Biochemist: The target is Immunity protein 51 of a polymorphic toxin system, from Bacillota.

Target sequence: MKKVKIYLDYHCFPVWIYNENGELINNDLPKELMEDKEVDNVFVEIQNFYDGLFIDNSIEFKYNGFKSDLDRQRFLKMIEEAINLIKSKLDDSYIIEQKIDI

Starting nanobody, numbered sequentially: QVQLVESGGGLVQAGGSLRLSCAASGSIDYSNDMGWYRQAPGKQRELVAAIASRGGTMYGDFVKGRFTISRGNAKNTVYLQMNSLSVEDTAVYYCAASPFDEDFDVPDYWGQGTQVTVSS

Folding the sequences together gives this model.
């Protein structure tokens, strides 16, 4: 089975596709969902939120983090809802995994 | 119509560094995944590094943090910074590209390659 991994990395779309041999083969939605704008937008919003946790300017690059624990919890719920959405649209040909360490 | 032109290869002593560049012509832009493969004599071609259109990077296991792939401000250019080179890194390095809607494990476009030779 192929794997869809939900994983946060700065300036990266948070969806990663692995083949049956465990090799990373794409950083994008699964092929079946490539034109699904609802799913795409949800994960773009997650990427934008995550990228916004960093300071990145001509002087420094650093992780700044959430304004509050409430914002962190809102972000985690946002991810949970996105995972439920993508699960509802994929069949059993994919294993869906998340690696969120926030 | 798509051409990939590598540059920056050459001879370097072990422990040294090289920076490879790849310039694409034709219909390649930021919508394509791009990367580097290498082939040593008598060996299979293997992935060195790739950068996806959506930002993700990947590296062959042998890289061990020594190489960094990046995309230039010009959408049709990628770079491979190679540090801490060893004799085992001696190979022909090929730039490769895949269409936006395809997985990167089978690149459609290949450069002619640039020789990297690491002397001890």

All structures and binding outcomes here are computed, not measured.

What does R54K+D105T, in the binder's CDR2 and CDR3 loops, do?

Structural biologist: Predicted binding is greatly reduced. The binder's R54 forms salt bridges with target D28 and D40, and lies against target F13 with their backbones hydrogen-bonded. Binder D105 only grazes the target. Lysine keeps the charge but may not span both carboxylates as arginine does. That is an inference, since the variant has no reliable pose.

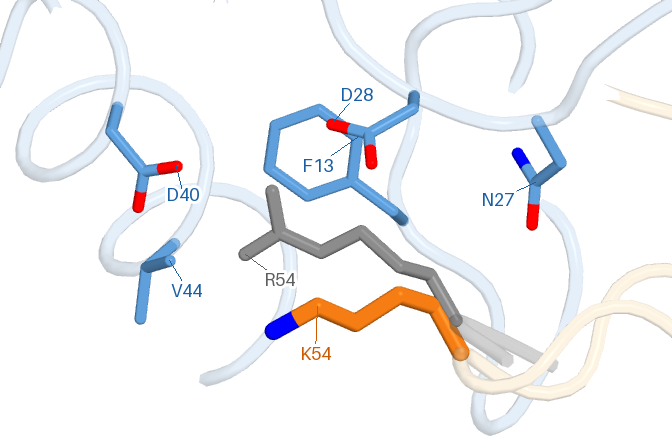
R54K overlaid on the earlier pose, with the old side chain gray, the new one orange, and target residues including F13, D28 and D40 blue. Only one of the repeated predictions is pictured each time, with dashes for its possible hydrogen bonds; some don't hold up in repeat predictions, and the text doesn't count them.

Biochemist: What about A52Y+R54T+E102T?

Structural biologist: Predicted affinity falls sharply, and the binding geometry is uncertain. Threonine cannot replace the arginine's salt bridges, and tyrosine may be too large where CDR2's A52 brushes target N27. Binder E102 had little contact to lose.

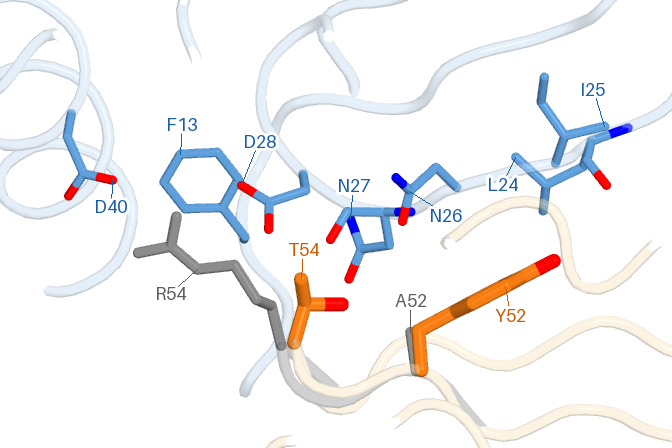
R54T and A52Y on the earlier pose, near target F13, N27 and D28.

Biochemist: And R54Q+G55V+G56Y, all in CDR2?

Structural biologist: A large predicted loss, with no dependable pose. Binder G55 skims target H11, C12 and N27, while G56 hydrogen-bonds to that asparagine through its backbone. Besides removing a positive charge, the variant may crowd this close approach.

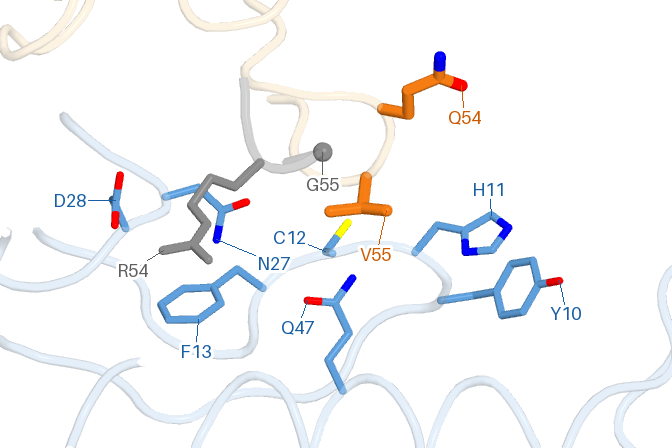
R54Q and G55V on the earlier pose, near target H11, C12 and F13.

Biochemist: How does G55F+T57F fare?

Structural biologist: It is much less likely to bind, by the model. Both binder positions made only light contact, T57 with target W16 and L24. The rings may not fit, or the loop may need glycine's flexibility, but no trustworthy pose settles it.

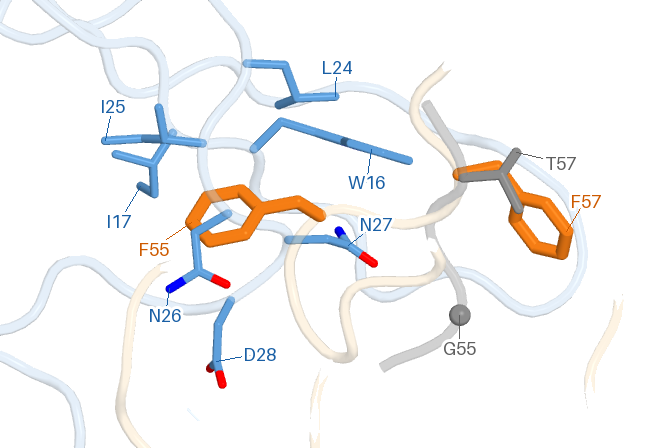
G55F and T57F on the earlier pose, near target W16, L24 and N27.

Biochemist: What happens with G56R+D105N?

Structural biologist: Predicted binding drops steeply, leaving the new contacts unknown. Arginine could disturb the backbone hydrogen bond from binder G56 to target N27, though I cannot exclude an effect of neutralizing D105 near target N19 and I25.

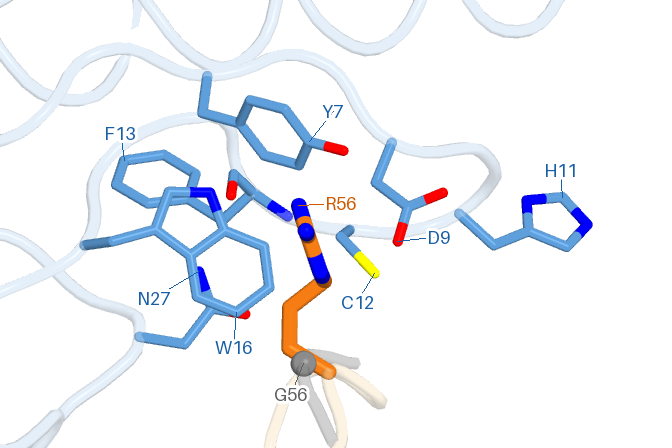
G56R on the earlier pose, near target C12, W16 and N27.

Biochemist: And D101G+D103L, in CDR3?

Structural biologist: Predicted binding is improved, and this becomes the baseline. Binder 103 trades a salt bridge with target K2 and a hydrogen bond to N26 for a backbone hydrogen bond with I25. Binder E102 gains a salt bridge with target K31, and F104 settles against target L24. Glycine at 101, a position with little contact, may let the loop rearrange, but neither substitution is isolated.

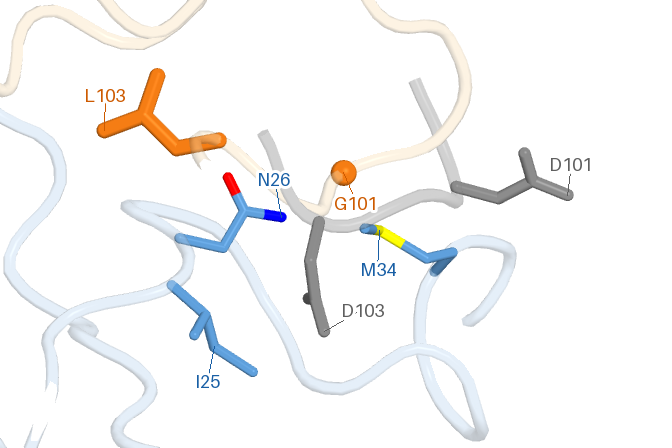
D103L and D101G near target I25 and N26, with the old binder overlaid on the new pose.

Biochemist: From there, what does D33Q+R54N do?

Structural biologist: Predicted affinity falls a long way, and the binder cannot be placed confidently. D33, in its CDR1, only brushed target N26, so I suspect the loss of arginine's pairing with target D28 and D40.

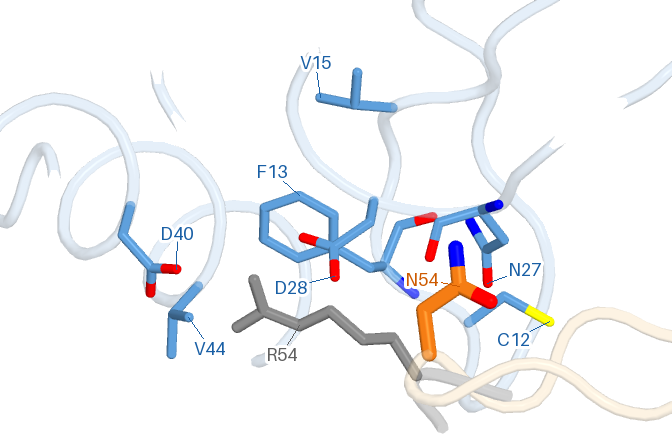
R54N on the earlier pose, near target F13, D28 and D40.

Biochemist: And R54Y+G56E?

Structural biologist: Another large predicted loss without a reliable structure. Tyrosine might lie against target F13 but cannot form salt bridges. Glutamate adds bulk and negative charge where the binder's backbone met target N27, next to acidic D28.

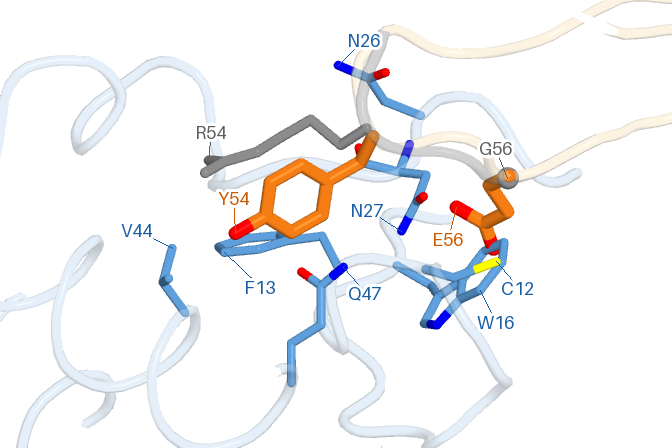
R54Y and G56E on the earlier pose, near target F13, W16 and N27.

Biochemist: What about F100Y+F104K, in CDR3?

Structural biologist: Predicted binding is essentially unchanged, so the baseline stays. Binder 100 has no persistent contact either way. Lysine at 104 only grazes target L24 and I25, where phenylalanine packed, and binder E102 loses its bridge to target K31. Binder L103 now rests on target L24, perhaps compensating.

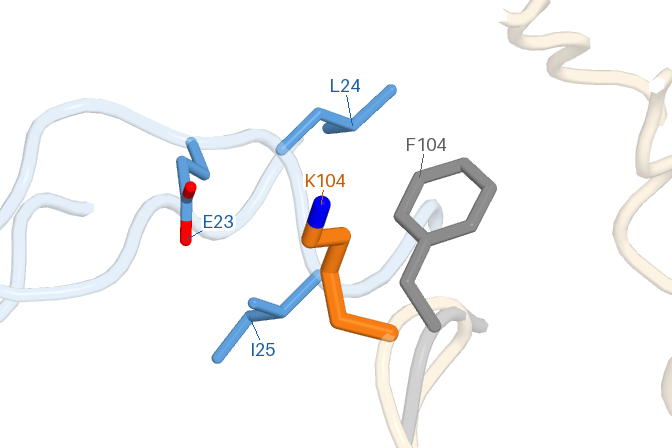
F104K beside target E23, L24 and I25.

Biochemist: How about A52Q+G56W+E102D?

Structural biologist: By the model, binding is far less likely, and no convincing pose emerges. Two small binder residues beside target N27 become large, plausibly obstructing the backbone hydrogen bond there. Shortening E102 could also strain its salt bridges with target K2 and K31.

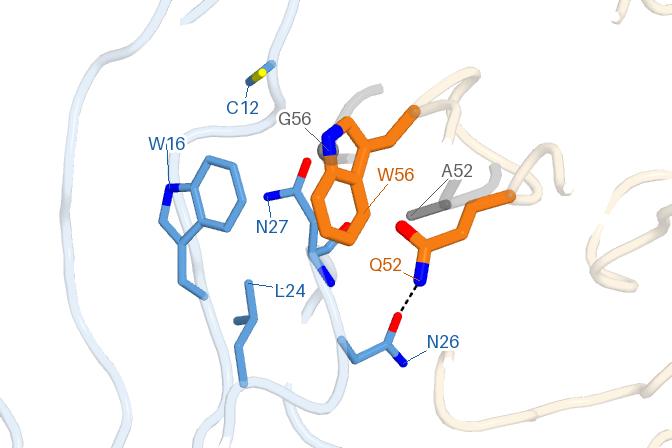
G56W and A52Q near target W16, N26 and N27.

Biochemist: And A52Y+R54P+G101Q?

Structural biologist: Predicted binding is severely reduced. Proline lacks both the charge that paired with target D28 and D40 and a backbone NH, and it may distort the contact with F13. The other substitutions add bulk near target I25 to N27. Without a credible pose, their contributions are unclear.

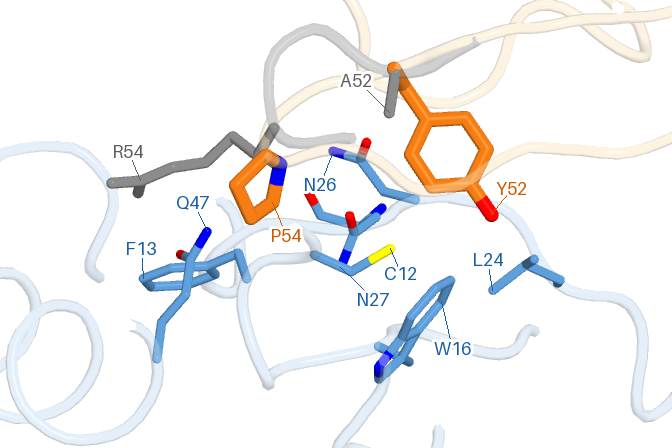
R54P and A52Y on the earlier pose, near target F13, N26 and N27.

Biochemist: What comes of R54T+G56L?

Structural biologist: Predicted affinity falls heavily, with no settled geometry. Threonine is too short and neutral to bridge target D28 and D40, and leucine may push the binder's backbone away from target N27.

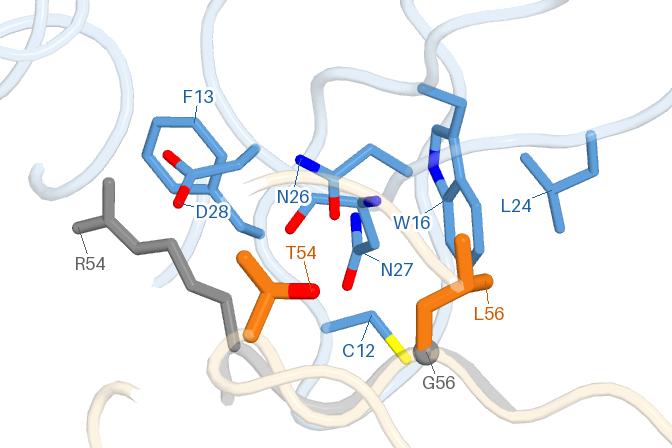
R54T and G56L on the earlier pose, near target F13, N27 and D28.

Biochemist: And F100D+L103D+F104I?

Structural biologist: Predicted affinity holds about level, and the baseline is kept. Binder D103 packs against target I25, while the backbone hydrogen bond with that residue passes from binder 103 to 104. Position 100 still makes no lasting contact. CDR3 seems able to hold this stretch in several ways.

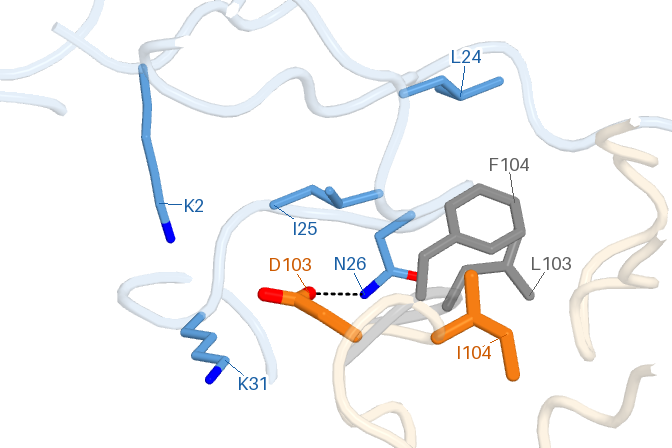
L103D and F104I near target L24, I25 and N26.

Biochemist: What does A52S+F104L give?

Structural biologist: A large predicted loss, with the pose unresolved. Binder A52 barely met target N27, and F104 lay against target L24 and I25, so the contacts poorly explain such a drop from modest changes. Lysine and isoleucine were tolerated at 104 in other combinations, which casts suspicion on A52S without proving it responsible.

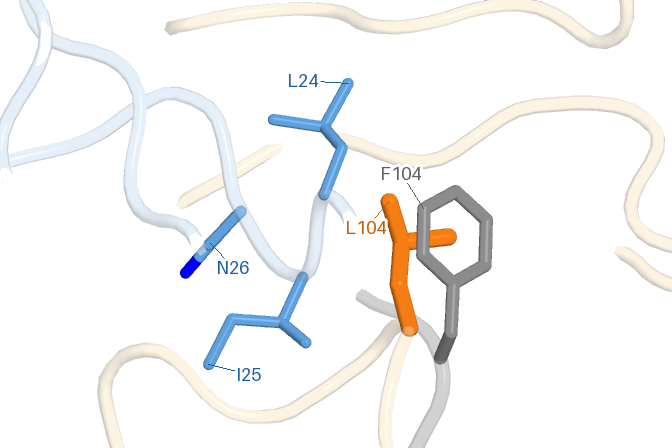
F104L beside target L24, I25 and N26.

Biochemist: And D33N+F100D+L103D?

Structural biologist: Predicted affinity rises greatly, making this the baseline. Binder N33 hydrogen-bonds to target N26, which aspartate only brushed. The restored D103 also bonds to N26 and packs against target I25, while D100 has no steady contact. Binder F104 gives up packing on target L24 and takes over the backbone bond with I25, and binder M58 gains packing against I25 and N26.

F100D+L103D brought no gain alongside F104I, which points toward D33N, whose amide can both donate and accept hydrogen bonds. Position 104 also differs, however, so the comparison is imperfect.

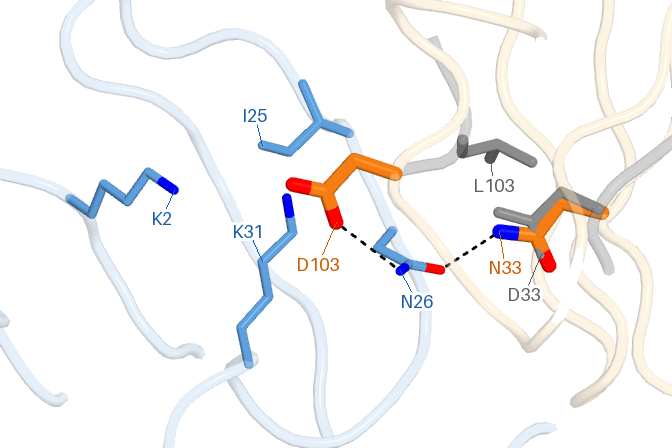
L103D and D33N near target K2, I25 and N26.

Biochemist: What about Y30S+M58W, in CDR1 and CDR2?

Structural biologist: This is a predicted gain, and both substitutions are kept. Tryptophan retains methionine's packing against target L24, I25 and N26 and adds a hydrogen bond to the L24 backbone, presumably through its ring NH. Binder 30 has no stable contact before or after, so M58W is the likelier contributor, though it is not isolated.

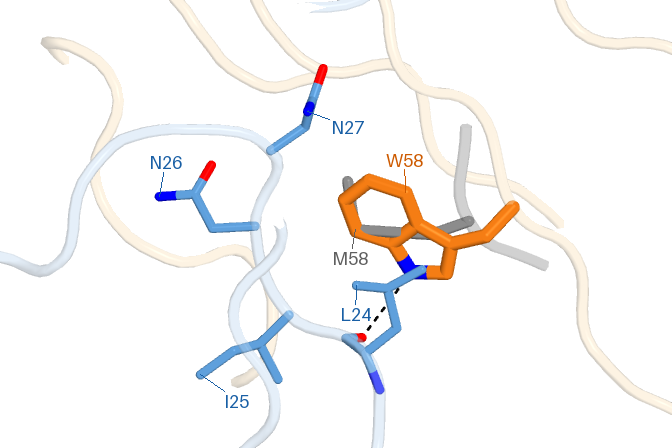
M58W beside target L24, I25 and N26.

Biochemist: Which design is best overall?

Structural biologist: That one, carrying Y30S+D33N+M58W+F100D+D101G relative to the start. Its predicted binding is greatly improved, and its interface is modelled with confidence.

Final sequence: QVQLVESGGGLVQAGGSLRLSCAASGSIDSSNNMGWYRQAPGKQRELVAAIASRGGTWYGDFVKGRFTISRGNAKNTVYLQMNSLSVEDTAVYYCAASPDGEDFDVPDYWGQGTQVTVSS

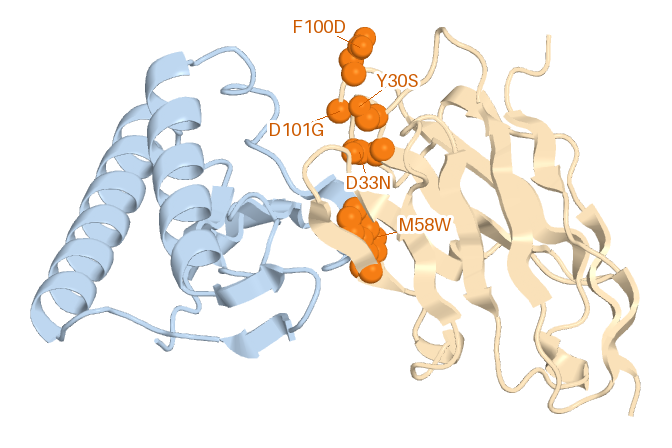
The final complex, with the target pale blue, the binder pale orange, and side chains that differ from the start as orange spheres.

Biochemist: What does this target want from a binder?

Structural biologist: The predictions favor arginine at binder 54, reaching target D28 and D40 while lying against F13. Around it they favor small residues, A52, G55 and G56, which appear to let CDR2 approach target N27. Every variant altering any of these four suffers a large predicted loss, always with multiple substitutions, so avoid replacing the arginine, even with lysine, or adding bulk nearby.

Along target L24 to N26, they favor packing combined with hydrogen bonds: an amide at binder 33, tryptophan at 58, and a CDR3 backbone bond to target I25, supplied here by F104. In the final model, binder G101 and D103 also bond to target N26, and D103 pairs with target K2. Binder 103 and 104 accept different side chains depending on their neighbors, while 30 and 100 show no steady role at the interface.